# An antibody Fv against a Salisediminibacterium DUF1934 protein

The starting design is an antibody Fv whose heavy chain (HC) lies across the strands of a DUF1934 domain-containing protein from Salisediminibacterium and joins the light chain (LC) in clasping one of its loops. All the complexes described here are computed models, and every binding outcome is a prediction drawn from them.

Target: MTHKGQAVHVRIHTLITDGDRQESHTMEAGGRLLQGSGLLVIRFTEPKEAGERPTTQQIKCTESEMTVRRQGQVTMNQRFSEGVTTEGVYETPELRMPMETTTTRLSQEWDDVSGRGEIALSYDLVLQGEKTGRYDMTITLKEATAT

Starting design: VH: DVQLQESGPSLVKPSQTLSLTCSVTGDSIFDDIWSWIRKFPGNRLEYMGFVFLPRYTTYNPSLKSRISITRDTSKNQYYLDLNSVTTEDTATYYCANRANGYWGQGTLVTVSA VL: DIVLTQSPATLSVTPGNSVSLSCRASQSIDDELHWYQQKSHESPRLLIKYASERASGIPSRFSGSGSGTDFTLSINSVETEDFGMYFCQQSEEIPPTFGGGTKLEIK

Computed backbone of the complex, before any changes:
């Protein structure tokens, strides 16, 4: 992993389902992708950040595990493993919140020929012992065609 | 630039519900913690509660029977409802974004017969 | 709830002199203590996070120290713009709580 990776467009769509209520959000950013041997590492700066330094995000996905780290205005570290409940933390100066996630689906693909890939992640989130919803996350990657 | 702006009535009668809106520009409220904090006469600050995600809220125990914080991500707004107010609820109310201390300008709400 | 006790309630100082403000927590909160400044007619502003880290844009004359239950905000060579209220806030336990504040005023 001596290379910085290639330029990609990153699109993250998140659908939150909580009972009858649904809420969704899409974020798009330019980022970097390093890939090989069943590993995808994605780095990008979260768009529209204000104040202190921007929040950066790293997504590391193998065939069986995904980690997300956010660093900046928020510090977050979370691990996802299919069929497993894992622990993380969401922290700001305002408060520190332990998180639990139970991952029900994790898949990842990258196609060198098309320069496209996708990570699909589904999990339930528990905060302070309370289930707060089902999360369905789709990360779409596209090789940047103009640098 | 993130900007937070409180809006709502400046005068509320005892026993009524105080309702405030925080309008957020410059960032989405989707995955952050969005708070209400009030400052009493005499400069005491009280953290009232927050909303995080669609329905996760946590409230100061002193208020939990009377307070509700909700959000509407399509309008990029979040809300405070405080039921059964008394004159002791007279305060300047701030909406606030977590992390780096972004606060609205504050709105004074007086509870008076 | 974690109670934060600030002392003194009022601190009078001549510009150019240095001061220290105290915050004591009712139980150990490790480094989960933050300091805010509120000048007249302004919203609070974050000064110090996690006991000792200056927030972005905060002058180096502000510093924080302590861990566990006893915390200090120091202002080296107070400037006229520094007068106002100072609050500590804990993030160890939800809900966050604030200290009662210290008023820094001109002597």
């Amino acid at each position: 992993m001596t290379h910085k990776g290639q330029a990609v467009h990153v699109r993250i769509h998140t659908l939150i389902t909580d009972g009858d209520r649904q809420e969704s959000h899409t974020m798009e950013a330019g980022g970097r992708l390093l890939q090989g041997s069943g590993l995808l590492v994605i780095r990008f700066t979260e768009p529209k950040e204000a104040g202190e330094r921007p929040t950066t995000q790293q997504i590391k996905c193998t065939e069986s595990e995904m980690t997300v780290r956010r660093q900046g205005q928020v510090t977050m570290n979370q691990r996802f493993s299919e069929g497993v409940t894992t622990e993380g933390v969401y922290e700001t100066p305002e408060l520190r919140m332990p998180m639990e996630t139970t991952t029900t689906r994790l898949s990842q693909e990258w196609d060198d020929v098309s320069g496209r890939g996708e990570i699909a992640l589904s999990y339930d989130l528990v905060l302070q012992g309370e289930k707060t919803g089902r999360y369905d996350m789709t990360i779409t990657l596209k090789e940047a065609t103009a640098t | 630039d993130v900007q937070l702006q409180e809006s709502g009535p400046s005068l509320v009668k005892p026993s009524q519900t105080l309702s405030l809106t925080c309008s957020v520009t410059g960032d989405s409220i989707f995955d952050d913690i969005w708070s209400w904090i009030r400052k009493f006469p005499g400069n005491r600050l009280e953290y009232m509660g927050f909303v995080f995600l669609p329905r996760y809220t946590t409230y100061n125990p002193s208020l939990k029977s009377r307070i509700s914080i909700t959000r509407d991500t399509s309008k990029n707004q979040y809300y405070l409802d405080l039921n059964s107010v008394t004159t002791e609820d007279t305060a300047t109310y701030y909406c606030a974004n977590r992390a780096n201390g972004y606060w609205g300008q504050g709105t004074l709400v007086t509870v008076s017969a | 709830d974690i109670v934060l006790t600030q002392s003194p309630a009022t601190l009078s100082v001549t510009p150019g002199n240095s001061v220290s403000l105290s915050c004591r927590a009712s139980q150990s909160i490790d480094d989960e203590l933050h300091w805010y400044q509120q000048k007249s007619h302004e919203s609070p502003r974050l000064l110090i996070k996690y006991a000792s880290e200056r927030a972005s844009g905060i002058p180096s004359r502000f510093s924080g120290s302590g861990s566990g239950t006893d915390f200090t905000l120091s202002i080296n060579s107070v400037e006229t713009e520094d007068f106002g209220m100072y609050f500590c806030q804990q993030s160890e336990e939800i809900p966050p709580t604030f200290g009662g504040g210290t008023k820094l005023e001109i002597k």

Numbering runs sequentially along each chain. The clasped loop presents target Pro93 and Glu94, with Leu95 and Met97 just beyond. Target Glu94 hydrogen-bonds to HC Ser35, HC Tyr47 and the backbone of HC Arg98. Over the strands, HC Phe30 covers target Ile16 and His25, while HC Phe52 and Tyr56 meet target Met97 and Leu127.

## HC Arg98Met + LC Glu32Arg

With HC Arg98Met + LC Glu32Arg, predicted affinity increases, and this variant becomes the working design. LC Glu32, in CDR-L1, holds a negative charge near target Glu91. Arginine turns that likely repulsion into a salt bridge, although it also approaches target Arg96. In CDR-H3, HC Met98 preserves the packing and backbone hydrogen bond to target Glu94. The charge reversal is the more visible explanation, but the pair does not isolate it.

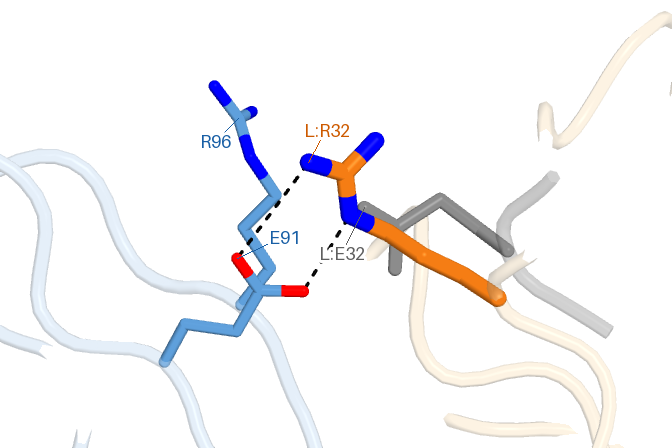
LC Glu32Arg is shown with the old side chain in gray, the new one in orange, and target Glu91 and Arg96 in blue. Throughout, dashed lines are the polar contacts of just the one model drawn; only those that persist from model to model count as bonds in the text.

## HC Asp32Gly + HC Phe52His

The calculation disfavors HC Asp32Gly + HC Phe52His. In the working design, HC Asp32 forms a salt bridge with target Lys48, which glycine cannot supply. HC His52 still meets target Tyr90 but loses the phenylalanine's contacts with Met97 and Leu127. Either loss could matter, and a smaller, more polar ring seems a poor match for that hydrophobic patch.

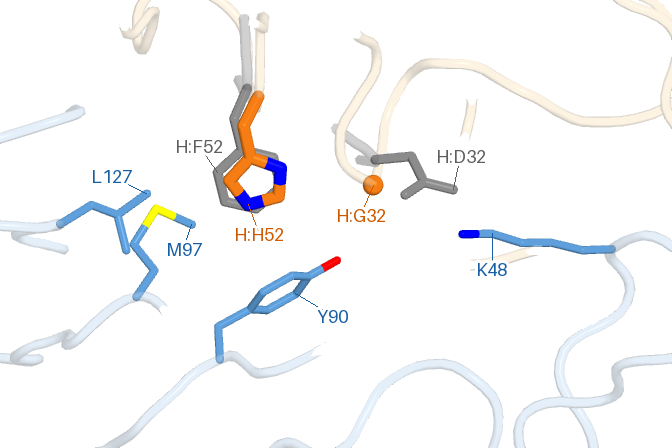
HC Asp32Gly + HC Phe52His appear with target Lys48, Tyr90, Met97 and Leu127.

## HC Gly26Asn + HC Arg55Asn

HC Gly26Asn + HC Arg55Asn leaves predicted affinity about the same and is not carried forward. HC position 26 is peripheral with either residue. In CDR-H2, HC Asn55 trades the salt bridge to target Asp18 for hydrogen bonds to Asp18 and the Thr132 backbone, plausibly an even exchange.

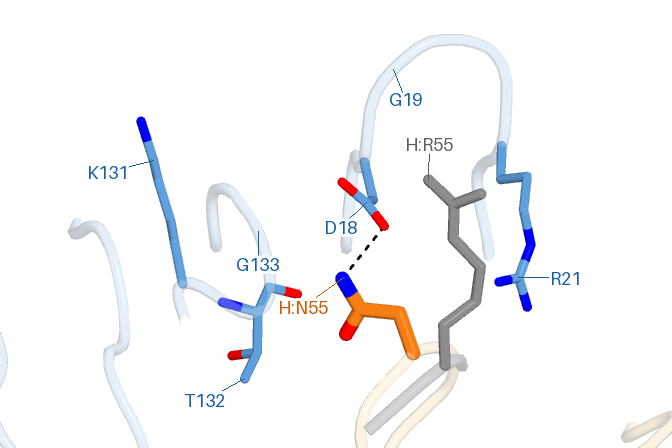
HC Arg55Asn is drawn among target residues including Asp18, Arg21 and Thr132.

## HC Ser35Arg + LC Tyr50Phe

The modelled interface deteriorates sharply with HC Ser35Arg + LC Tyr50Phe. Target Glu94 loses its hydrogen bonds to both HC Ser35 and HC Tyr47, and the arginine makes no salt bridge in return, probably because it is too long for the site. LC Phe50 still lies against target Pro93 but lacks the hydroxyl for bonding to the Thr92 backbone. Both mutations therefore remove polar contacts around the same loop.

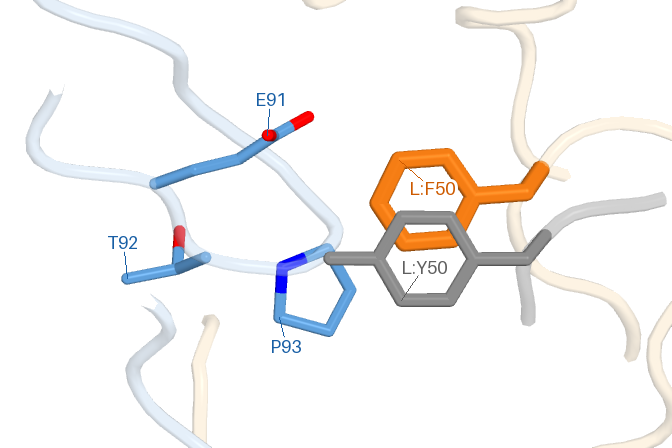
LC Tyr50Phe is shown beside target Glu91, Thr92 and Pro93.

## HC Ser35Lys + HC Met98Ser

HC Ser35Lys + HC Met98Ser is predicted to be very harmful. The lysine does form a salt bridge with target Glu94, which also gains a hydrogen bond from LC Tyr36. However, the glutamate loses its original contacts with HC positions 35, 47 and 98, and HC Ser98 sits against target Thr92 instead. A complementary charge apparently cannot make up for disturbing that arrangement.

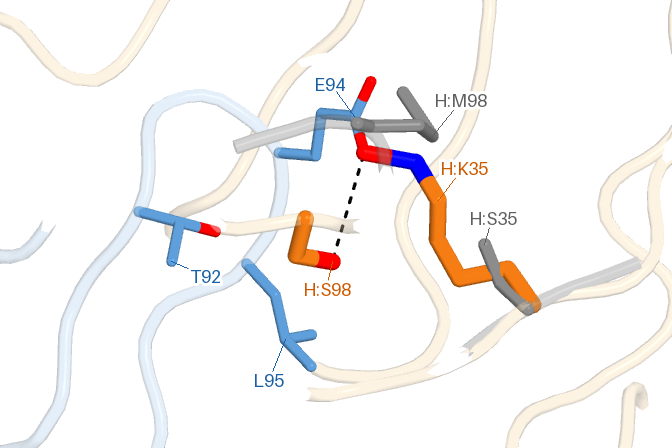
HC Ser35Lys + HC Met98Ser appear with target Thr92, Glu94 and Leu95, with the old binder superimposed on the new pose.

## HC Phe30Gly + HC Phe50His

Predicted affinity decreases with HC Phe30Gly + HC Phe50His. The CDR-H1 ring of HC Phe30 spans target Thr14, Ile16, Glu23, Ser24 and His25, whereas glycine makes no lasting contact. HC His50 keeps the phenylalanine's contact with target Leu95. Uncovering the strands is the likelier cost, though added polarity beside the leucine may contribute.

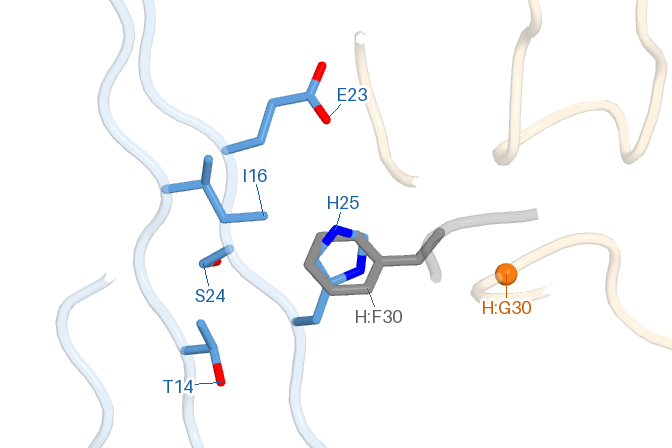
HC Phe30Gly is shown over target Thr14, Ile16, Glu23, Ser24 and His25.

## HC Met98Arg + LC Pro96Lys

HC Met98Arg + LC Pro96Lys is strongly disfavored by the calculation. In CDR-L3, the lysine gives up proline's contact with target Leu95 and forms a salt bridge with Glu94. HC Arg98 stays beside that glutamate but lacks the backbone hydrogen bond. Since the same arginine makes this bond in the starting design, the lysine may be distorting the site.

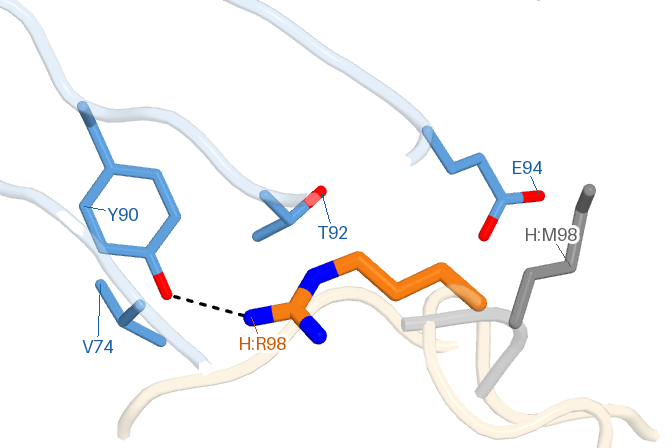
HC Met98Arg is drawn with target Val74, Tyr90, Thr92 and Glu94.

## LC Ser91Phe + LC Ile94Trp

LC Ser91Phe + LC Ile94Trp brings a large decrease in predicted affinity. LC Ser91 nestles against target Glu94 and Leu95 and makes a backbone-to-backbone hydrogen bond with Arg96. Phenylalanine contacts target Pro93 and Glu94 but loses that bond. LC Trp94 abandons target Leu95 and Met97, and the bond from HC Tyr47 to target Glu94 also disappears. The rings probably need more room than CDR-L3 can offer here.

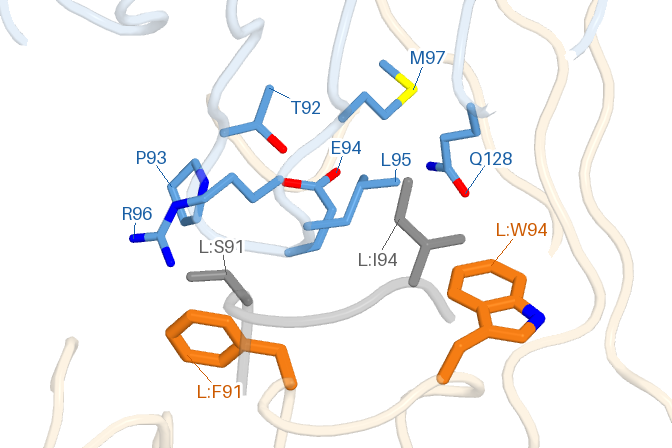
LC Ser91Phe + LC Ile94Trp appear alongside target Thr92 through Met97 and Gln128.

## HC Pro54Ile + LC Ile94Leu

The modelled interface improves with HC Pro54Ile + LC Ile94Leu, and both mutations join the working design. HC Ile54 retains proline's contacts with target Ile16 and Glu23 and extends to Asp18, Arg21 and Gln22. An aliphatic side chain can lie along the carbon portions of such polar residues. LC Leu94 keeps target Leu95 and Met97 while adding Gln128. Broader packing is a reasonable explanation at either site.

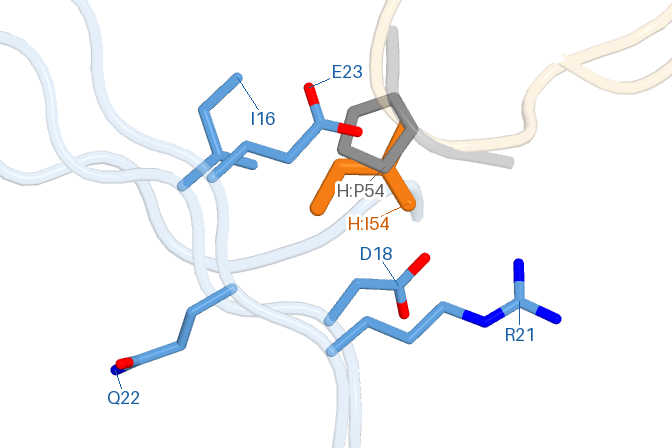
HC Pro54Ile is shown with target Ile16, Asp18, Arg21, Gln22 and Glu23.

## HC Asn100Tyr + LC Leu94Ile

The calculation is essentially indifferent to HC Asn100Tyr + LC Leu94Ile, so the working design stands. HC Asn100 hydrogen-bonds to target Gln73 and the Gly51 backbone. Tyrosine instead bonds to target Thr55 and rests against Lys48, Ala50, Gln73 and Val74. The LC reversion loses target Gln128. This hints that LC position 94 accepts either isomer, although a gain from the tyrosine could mask a loss.

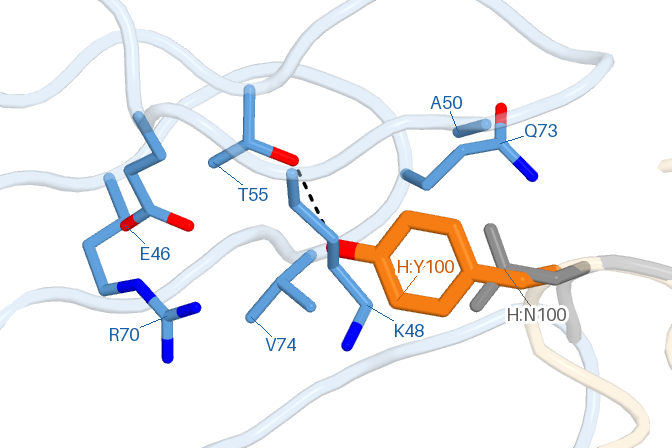
HC Asn100Tyr is drawn among target residues including Lys48, Ala50, Thr55, Gln73 and Val74.

## HC Tyr56Arg + LC Pro96Gln

HC Tyr56Arg + LC Pro96Gln is predicted to be harmful. HC Tyr56 covers target Met97, Leu127, Gln128, Glu130 and Thr132, while arginine only grazes Glu130. LC Gln96 keeps target Leu95 and adds a hydrogen bond to the Glu94 backbone. The missing aromatic ring is thus the more obvious suspect, though the glutamine may carry its own cost.

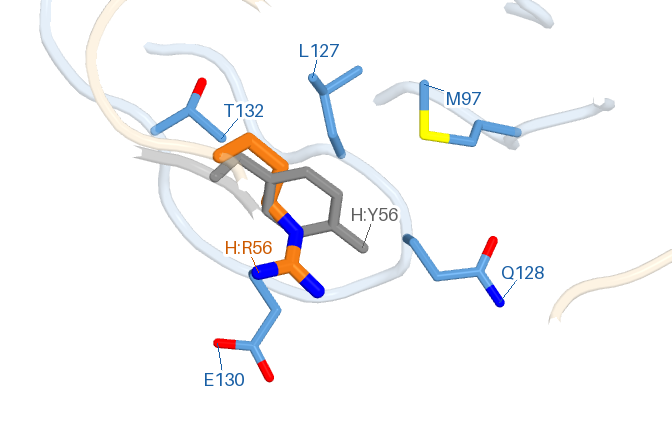
HC Tyr56Arg appears with target Met97, Leu127, Gln128, Glu130 and Thr132.

## HC Tyr56Phe + LC Ala55Val

Predicted affinity holds roughly steady with HC Tyr56Phe + LC Ala55Val, and neither mutation is kept. HC Phe56 preserves the tyrosine's contacts except target Gln128, suggesting that the ring matters more than the hydroxyl. LC position 55 only skims target Glu52 with either side chain.

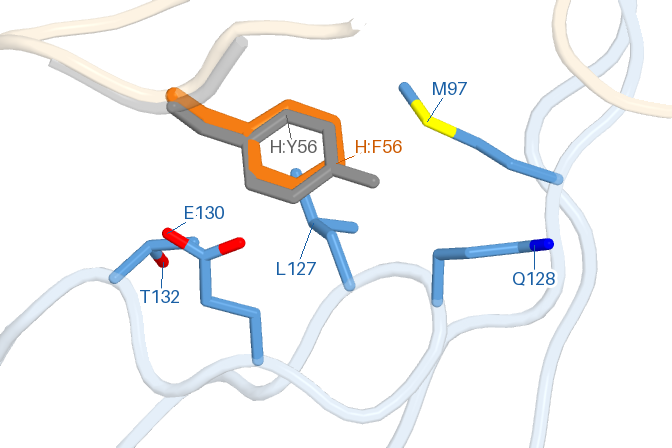
HC Tyr56Phe is shown against target Met97, Leu127, Gln128, Glu130 and Thr132.

## HC Ile33Val + HC Met98Leu

HC Ile33Val + HC Met98Leu is predicted to be harmless but offers no clear gain, leaving the working design unchanged. The shorter HC Val33 loses target Tyr90 and retains Leu95. HC Leu98 reproduces methionine's packing and backbone hydrogen bond with target Glu94, which may explain the tolerance.

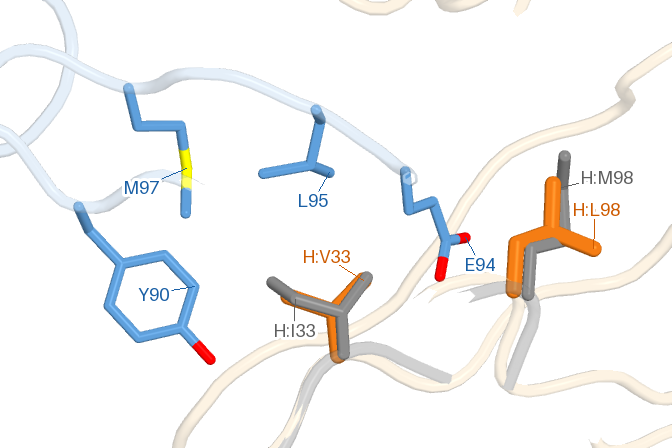
HC Ile33Val + HC Met98Leu are drawn with target Tyr90, Glu94, Leu95 and Met97.

## HC Ile33Pro + HC Tyr56Phe

With HC Ile33Pro + HC Tyr56Phe, the modelled interface fares about the same, and the variant is set aside. Proline maintains the isoleucine's contacts with target Tyr90 and Leu95. HC Phe56 here covers the same residues as tyrosine, again suggesting that the hydroxyl is dispensable.

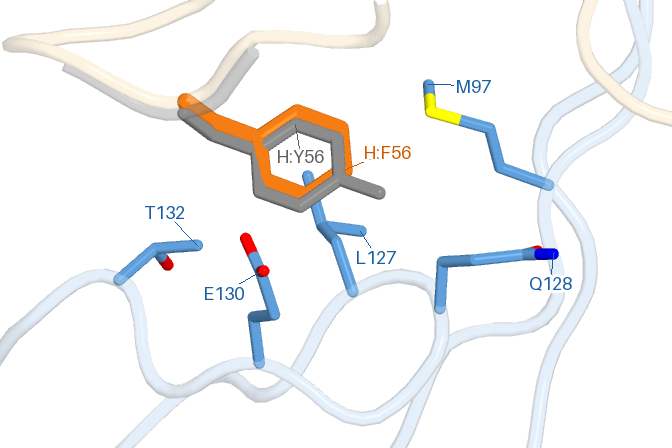
HC Tyr56Phe in this variant appears beside target Met97, Leu127, Gln128, Glu130 and Thr132.

## HC Ala99Tyr + LC Ser91Trp

The calculation heavily disfavors HC Ala99Tyr + LC Ser91Trp. HC Tyr99 reaches beyond alanine's contacts to target Pro93 and Glu94, and its backbone hydrogen bond shifts from Gln73 to Glu94. LC Trp91 loses target Leu95 and the backbone bond to Arg96, just as phenylalanine does there. Crowding around the loop is a plausible cause, although neither mutation is tested alone.

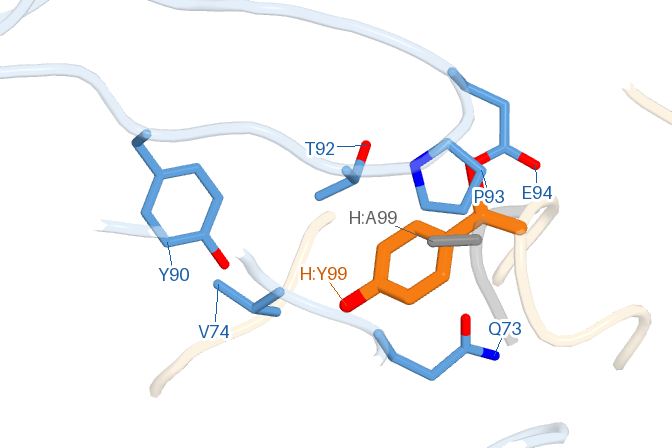
HC Ala99Tyr is shown among target residues including Gln73, Thr92, Pro93 and Glu94.

## The resulting design

The best design carries HC Pro54Ile + HC Arg98Met + LC Glu32Arg + LC Ile94Leu. The calculation favors it by a wide margin over the start, and its interface is modelled with confidence.

Final design: VH: DVQLQESGPSLVKPSQTLSLTCSVTGDSIFDDIWSWIRKFPGNRLEYMGFVFLIRYTTYNPSLKSRISITRDTSKNQYYLDLNSVTTEDTATYYCANMANGYWGQGTLVTVSA VL: DIVLTQSPATLSVTPGNSVSLSCRASQSIDDRLHWYQQKSHESPRLLIKYASERASGIPSRFSGSGSGTDFTLSINSVETEDFGMYFCQQSEELPPTFGGGTKLEIK

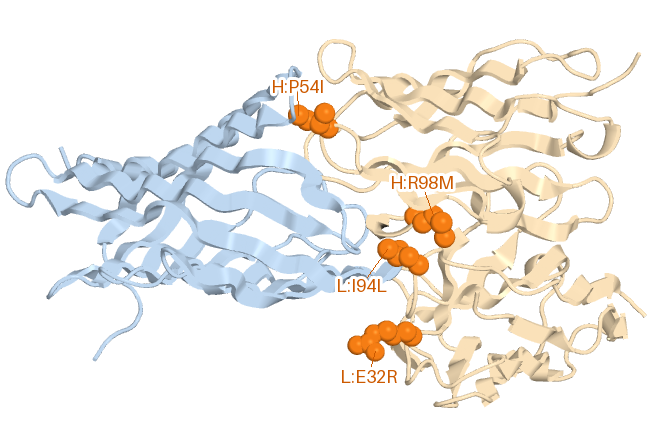
The whole final complex shows the target in pale blue, the binder in pale orange, and side chains that differ from the start as orange spheres.

## What the target wants from a binder

Because the mutations come in pairs, preferences at single positions remain inferences. Above all, the predictions favor a close fit around target Pro93 to Arg96: hydrogen bonds to Glu94 from HC Ser35, HC Tyr47 and the backbone of HC Met98 or Leu98, with compact LC Ser91 and Pro96 alongside. Every large predicted loss includes a long basic residue at HC 35 or LC 96, or an aromatic ring at LC 91. These are best avoided, even where a salt bridge forms.

Across the strands, the predictions favor phenylalanine at HC 30 and 52, tyrosine or phenylalanine at HC 56, and aliphatic side chains at HC 33, HC 54 and LC 94. Variants that replace those rings with glycine, histidine or arginine are disfavored. Charge appears better placed at the rim, where LC Arg32 meets target Glu91 and HC Asp32 meets target Lys48.